Researcher: A helix bearing a tryptophan, with a short loop just beyond it, marks this site on the putative regulatory protein MalR from Bacillota. The binder is a nanobody.

The target sequence is: METKTDMKYNCPIQYTLDLIGGKWKLVILWHLASEGIMRYSELRRSLKGITHKMLSQQLKELESDGFIHREEYPQVPPKVEYSLTDFGKSILPVLKGMSEWGTLNMNK

The starting binder is: EVQLVESGGGLVQPGRSLTLSCAASGFTVSNEWMGWYRQAPGKQRELVAAILDGFTFYADSVKGRFTISRDNAKNSIYLQMNSLRPEDTALYYCAATIDRPRKRYWGQGTQVTVSS

Predicted starting complex, target first:
């Protein structure tokens, strides 16, 4: 029946990486936390080097995993906005820790 | 009705301090994203500082000089601005993003002018 076990994580870090690992997901979450709400085009501009295909896929995964809320407004051109859910906000201590470490080390 | 009312702006000399206030009505600030933006003449509006669930965020240009805070009893946020520089001269806006409805709200702005 089950193809994998929910309780097979030997390391809590591996669980976390399965949800938010990769180059872009945490940076997306950081921008949404700091800006409160962002349009797709604003995210695209903030994430230098990301393709449309990659950003779209990352946002779909984050939404599916419950981290972000997507709101679409029927207008021309369409307006789509993203923001953190309550579950998404729960990652803030992790993001803050990463930001602090990055700040201390990125000038070396 | 959601309203954000900024106060505390003014003319100050470089190196001095100023405290901006933003009083909110129509919602409770305690768990909402709140922030300060600024817009200098001829420039784009930029994020200065934000607070969400007790976590604070700062633009690199103001880190170590500015502090955002929240007072739930007064339903307000503040921006303590220390070591002010001429390049901090701008119209400062309070902003909120509220879940119901999920929408960004802006105050009218308060002017800060840093000049000799």
């Amino acid at each position: 029946m089950e193809t994998k076990t929910d309780m097979k994580y030997n390391c809590p870090i591996q669980y976390t990486l399965d949800l938010i690992g990769g180059k872009w997901k945490l940076v997306i979450l950081w921008h949404l936390a700091s800006e409160g709400i962002m349009r797709y085009s604003e995210l695209r501009r903030s994430l230098k080097g990301i393709t449309h295909k990659m950003l779209s896929q990352q946002l779909k995964e984050l939404e599916s995993d419950g981290f972000i809320h997507r709101e679409e407004y029927p207008q021309v051109p369409p307006k789509v906005e993203y923001s953190l859910t309550d579950f998404g906000k729960s990652i803030l201590p992790v993001l803050k820790g990463m930001s602090e470490w990055g700040t201390l080390n990125m000038n070396k | 009705e959601v309203q954000l009312v900024e106060s505390g702006g003014g003319l100050v000399q470089p190196g001095r301090s100023l405290t901006l206030s933003c009083a909110a009505s129509g919602f409770t600030v305690s768990n909402e994203w709140m922030g300060w933006y600024r817009q200098a003449p001829g420039k784009q509006r930029e994020l200065v500082a934000a607070i969400l669930d007790g976590f604070t965020f700062y633009a690199d240009s103001v880190k170590g000089r500015f502090t955002i805070s929240r007072d739930n009893a007064k339903n307000s946020i503040y921006l303590q601005m220390n070591s002010l520089r001429p390049e901090d001269t701008a119209l400062y806006y309070c902003a909120a993003t509220i879940d119901r409805p999920r929408k960004r709200y802006w105050g009218q702005g308060t002017q800060v002018t840093v000049s000799s």

Modeller: Every structure and binding outcome here is a computer prediction, not a measurement. Numbering runs sequentially along each chain, not by an antibody scheme. Each step mutates the incumbent, the best design so far, and is compared with it.

Researcher: Binder D99, in CDR3, sits near the like-charged target D86. Estimate whether D99E improves, impairs, or maintains binding.

Modeller: It likely maintains predicted binding, so the incumbent stays. The longer glutamate forms a salt bridge with target K89 but remains near D86, and repulsion may limit any benefit.

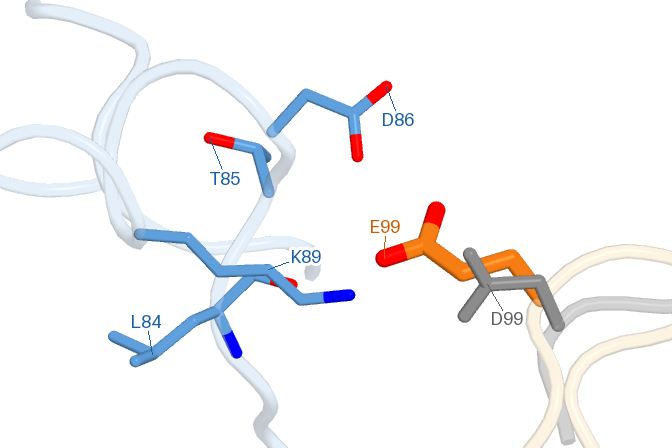
D99E near target D86 and K89, with the old side chain gray, the new one orange and target residues blue. Dashes in these pictures mark polar contacts in a single prediction; the discussion ignores those that don't recur across predictions.

Researcher: Binder A50, in CDR2, only grazes target S34. What happens to binding with A50S?

Modeller: Predicted binding rises sharply, and A50S is carried forward. Serine hydrogen bonds to the backbone of target S34, probably anchoring the binder with little added bulk. Binder L47, D53 and F55 gain packing against target E35, L92 and W30 respectively, while binder F55 leaves target P93 and binder F57 leaves target A33.

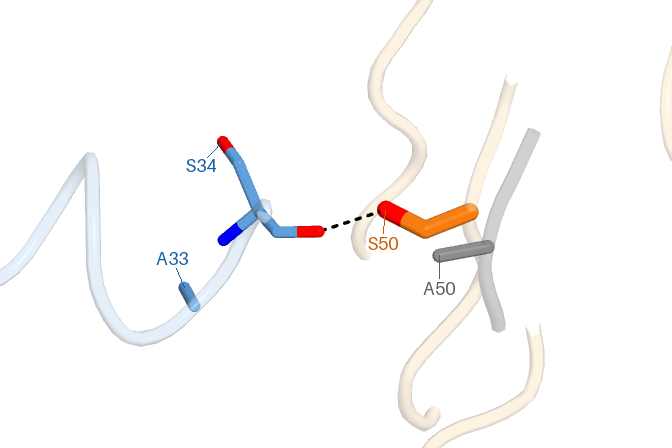
A50S beside target A33 and S34.

Researcher: I only have budget for mutations that improve binding. Binder F55, in CDR2, lies against target W30, A33, S34, L92, L95 and K96. Does F55L qualify?

Modeller: It doesn't; modelled binding goes down. Leucine keeps only target W30 and K96, although binder L52 and F57 pick up target A33. It seems too small to span this largely hydrophobic patch as the ring does.

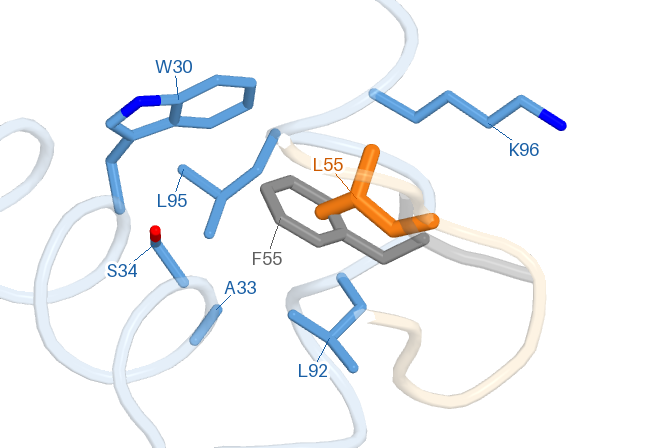
F55L among target W30, A33, S34, L92, L95 and K96.

Researcher: Estimate the effect of F55K, which replaces the same ring between target W30 and L92.

Modeller: It is predicted to impair binding severely, and the binder has no reliable placement. Lysine presumably sacrifices the ring's packing while bringing a charge into nonpolar surroundings.

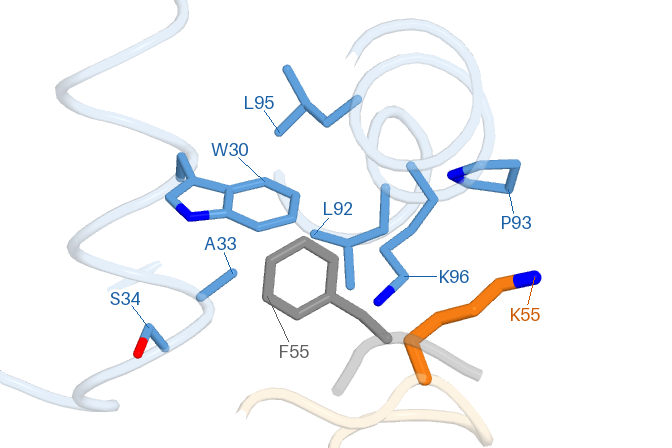
F55K with target residues including W30, L92, L95 and K96.

Researcher: In the incumbent, binder D99 now forms a salt bridge with target K89 while still near target D86. What happens with D99R?

Modeller: Computed binding stays about level, and D99 remains. Arginine pairs with target D86 but faces the like-charged K89, which gains a salt bridge to binder D53. With both charges nearby on the target, the reversal probably just exchanges attraction and repulsion.

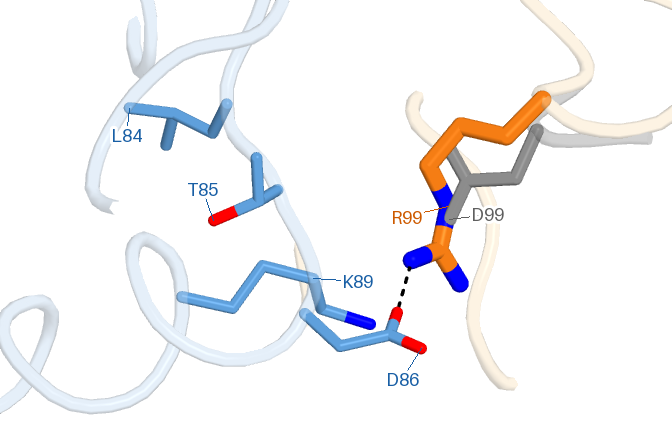
D99R near target D86 and K89.

Researcher: Binder R104, in CDR3, hydrogen bonds to the backbone of target E35. Does R104N earn a place in my budget?

Modeller: No; predicted binding falls steeply. Asparagine makes no consistent contact with the target, and the binder shifts position. It can donate hydrogen bonds, but probably lacks the reach needed here.

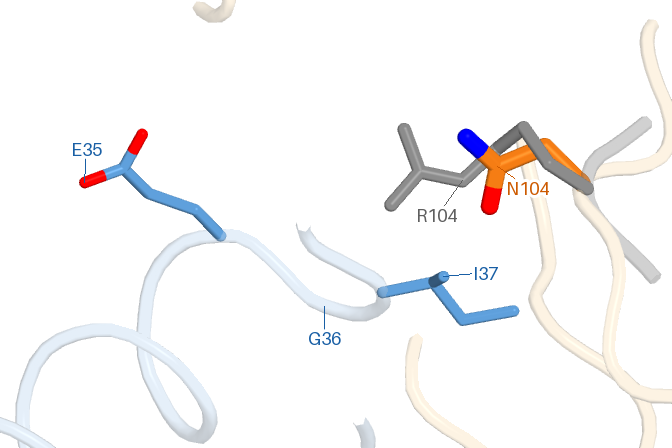
R104N with target E35, G36 and I37.

Researcher: Binder W33, in CDR1, hydrogen bonds to the backbone of target A33 and S34 and rests against S34, E35 and G36. Does W33V improve, impair, or maintain binding?

Modeller: It greatly impairs modelled binding. Valine touches only target G36, and neighbouring binder residues repack. A small aliphatic group offers neither the indole's broad face nor its hydrogen bond donor, which likely explains the loss.

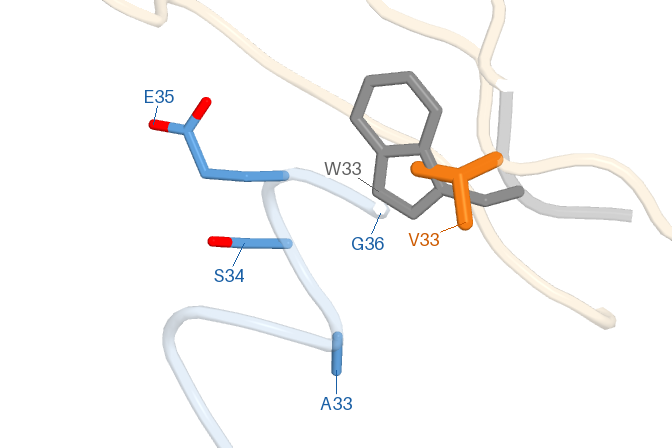
W33V beside target A33, S34, E35 and G36.

Researcher: What happens when W33Y replaces that tryptophan along target A33 to G36?

Modeller: Binding is expected to go down. Tyrosine preserves the packing and the backbone bond to target S34, but loses the bond to target A33, and binder D53 leaves target L92. Its ring and hydroxyl seem only a partial match for the indole's geometry.

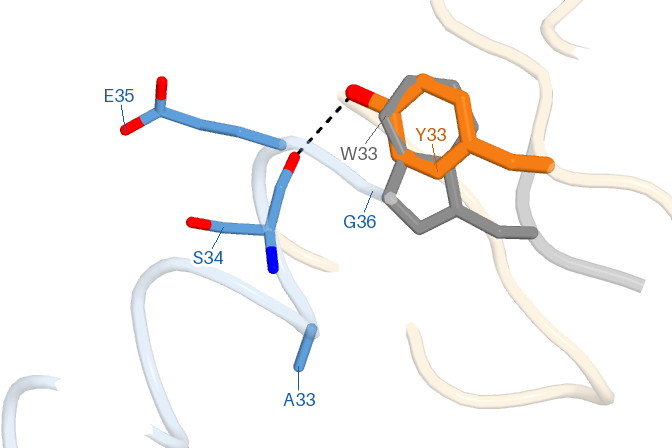
W33Y beside target A33 through G36.

Researcher: Does W33T, replacing the same tryptophan on that stretch of target backbone, qualify as an improvement?

Modeller: It doesn't; predicted binding drops. Threonine keeps only target G36, and the missing hydrogen bonds and packing probably account for that. Among other rearrangements, binder Y37 and L47 settle against target E35 and S34 respectively. The contacts don't clearly explain why it suffers less than valine.

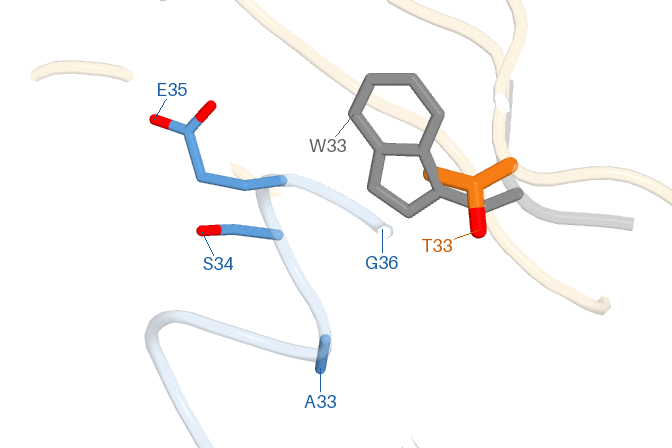
W33T with target A33, S34, E35 and G36.

Researcher: Estimate the effect of W33E, which puts an acid where the indole meets target A33 to G36.

Modeller: It likely impairs binding heavily, and the prediction yields no dependable complex. A carboxylate cannot donate hydrogen bonds to backbone carbonyls, and target E35 may repel it. The binder keeps W33.

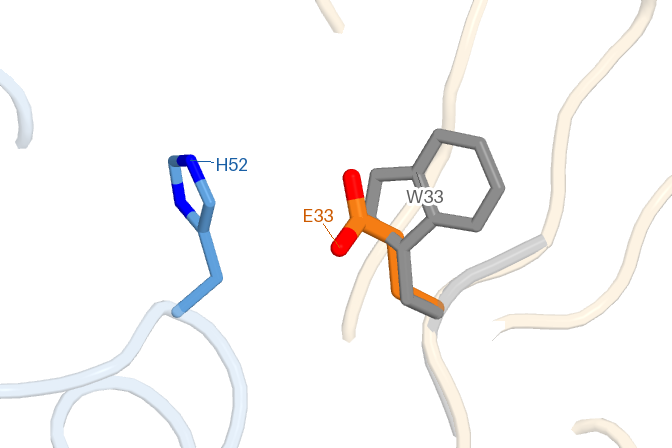
W33E with target H52, the old binder laid onto the new pose.

Researcher: Binder S50 hydrogen bonds to the backbone of target S34. What happens in the S50N variant?

Modeller: Predicted binding plunges, and the binder's position becomes uncertain. Asparagine is polar too, but its larger amide may not fit where the hydroxyl sits.

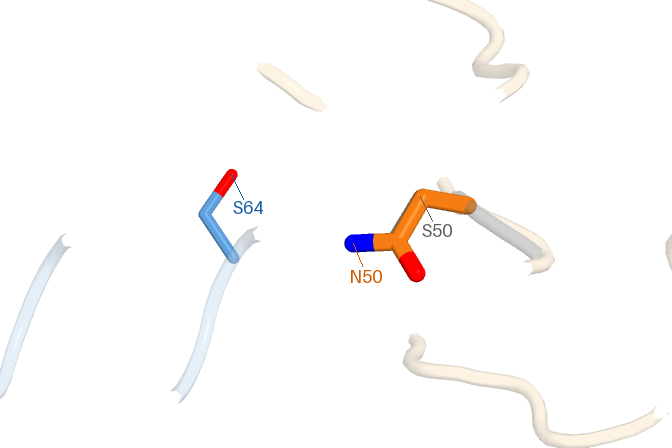
S50N with target S64, the old binder superimposed on the new pose.

Researcher: R104I replaces the binder arginine that reaches the backbone of target E35. Is it worth my budget?

Modeller: No; computed binding is far weaker, with no trustworthy arrangement of the chains. Isoleucine's side chain cannot hydrogen bond. Together with asparagine, it suggests this position needs both length and a donor, and perhaps the positive charge.

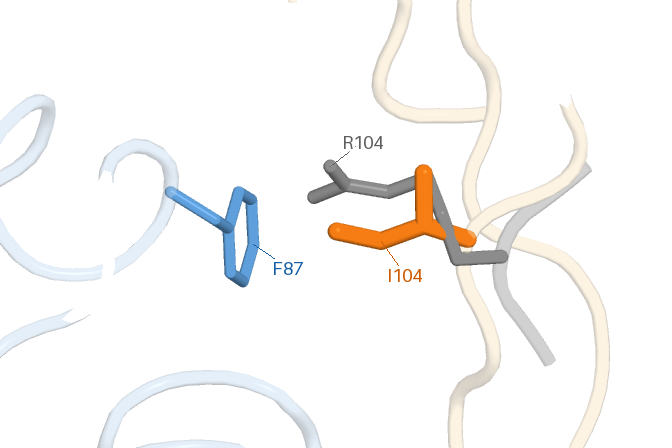
R104I with target F87, the old binder overlaid on the new pose.

Researcher: S50L replaces the binder hydroxyl bonded to target S34. Would you estimate better, worse, or unchanged binding?

Modeller: Much worse in the prediction, which finds no convincing way to dock the binder. Leucine adds bulk and cannot make that bond. Since alanine also trails serine, the position appears to favor a side chain both small and polar. S50 stays.

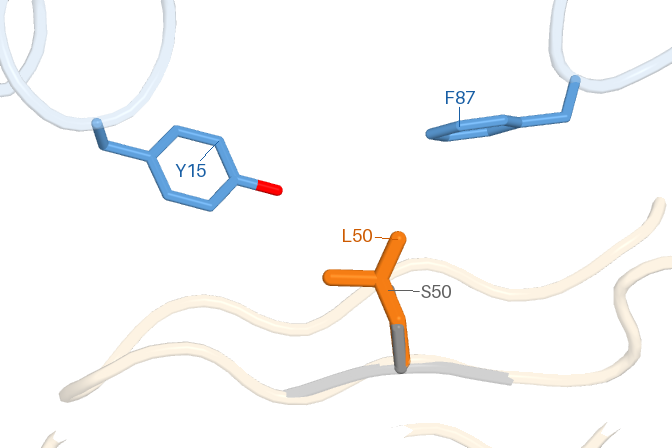
S50L with target Y15 and F87, the old binder laid onto the new pose.

Researcher: Binder G54, in CDR2, just brushes target K96. What happens with G54F?

Modeller: Predicted binding stays put, so glycine remains. The ring lies against target L92, P93 and K96, while binder D53 loses its contact with L92. That loss, or the cost of replacing a flexible glycine, may cancel the added packing.

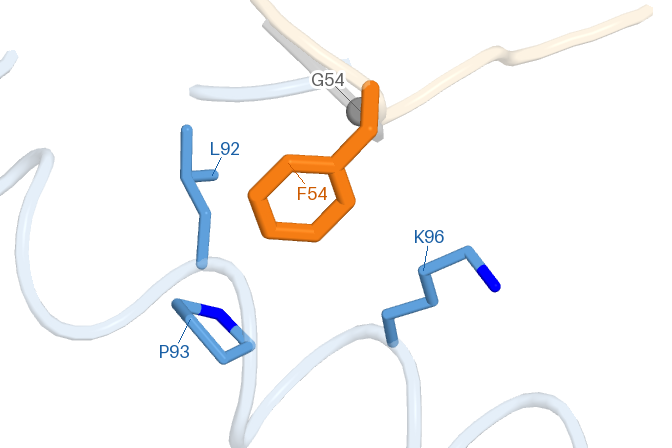
G54F beside target L92, P93 and K96.

Researcher: Binder N31, in CDR1, has only glancing contact with target K89. Does N31D qualify for the budget?

Modeller: It doesn't; modelled binding is flat. Aspartate still scarcely reaches the lysine, so its charge probably adds little. The backbone of binder R102 gains a hydrogen bond to target Y73, without evident benefit.

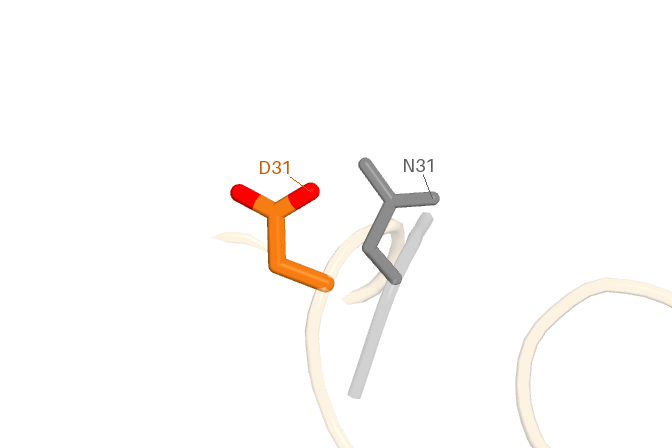
N31D, with no target residue close enough to be drawn.

Researcher: Binder D53, in CDR2, rests against target L92. Estimate whether D53L improves, impairs, or maintains binding.

Modeller: It is predicted to improve binding, and D53L joins A50S in the incumbent. The partner is still target L92, so the gain probably comes from better chemistry: leucine meets a hydrophobic neighbour without the cost of stripping water from a carboxylate.

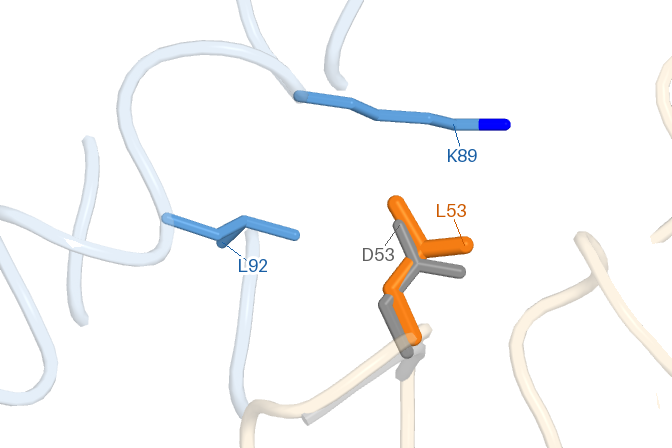
D53L beside target K89 and L92.

Researcher: Binder T97, in CDR3, touches target I37. What happens with T97V?

Modeller: Computed binding goes up, and the mutation is kept. Valine contacts target G36 as well as I37, and binder R104 now lies against I37 and hydrogen bonds to its backbone. Binder D99 loses its charge interactions with target D86 and K89, and binder R102 loses a bond to the backbone of target L84. Swapping a hydroxyl for a methyl likely suits this nonpolar loop while preserving shape.

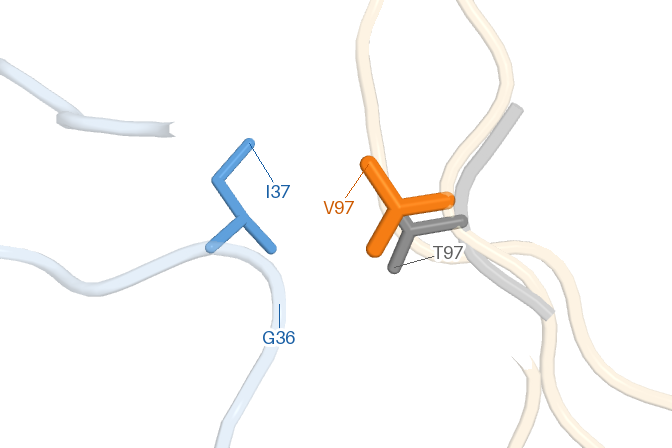
T97V beside target G36 and I37.

Researcher: Binder R102, in CDR3, lies along target I37 and H69, hydrogen bonds to target S83, and bonds through its own backbone to target Y73. Does R102N qualify?

Modeller: It doesn't; predicted binding falls a long way. Asparagine keeps only the bond to target S83. Binder D99 again approaches the like-charged target D86, and binder F55 loses target S34. Arginine's long side chain apparently supplies packing that a short polar group cannot replace.

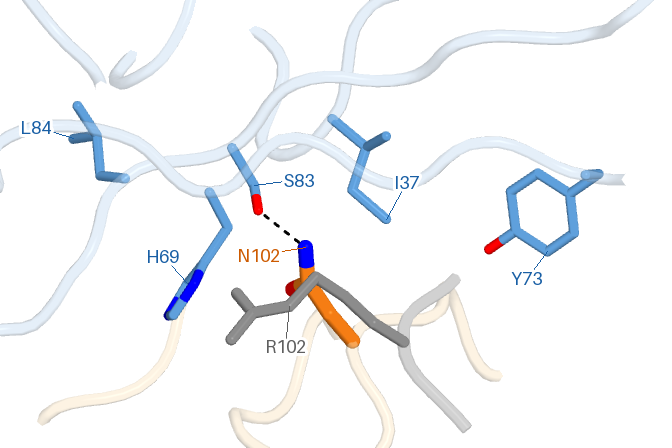
R102N with target I37, H69, Y73, S83 and L84.

Researcher: Which design is best overall?

Modeller: The one carrying A50S, D53L and T97V. Its predicted binding is far better than the starting binder's, and its interface is modelled with confidence.

Its sequence is: EVQLVESGGGLVQPGRSLTLSCAASGFTVSNEWMGWYRQAPGKQRELVASILLGFTFYADSVKGRFTISRDNAKNSIYLQMNSLRPEDTALYYCAAVIDRPRKRYWGQGTQVTVSS

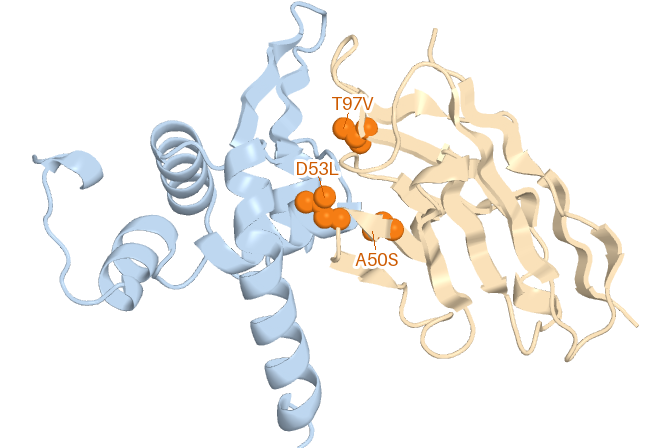
The whole final complex, with the target pale blue, the binder pale orange and side chains that differ from the start as orange spheres.

Researcher: What does this target want from a binder?

Modeller: The predictions favor hydrogen bonds to the target backbone from A33 to I37, where a helix gives way to a loop. On the binder, that means tryptophan at 33, a small serine at 50 and a long arginine at 104. Binder R102 extends the interface across target I37 to the strand residues H69, Y73 and S83.

They also favor nonpolar packing around those bonds: the ring of binder F55 between target W30 and the helix carrying L92 and L95, binder L53 against target L92, and binder V97 against target G36 and I37.

They argue against shrinking or charging the binder's aromatics at 33 and 55, enlarging its serine at 50, or shortening its arginines at 102 and 104. Charge changes at binder 31 and 99, or an extra ring at 54, bring no clear predicted gain, even where new contacts appear.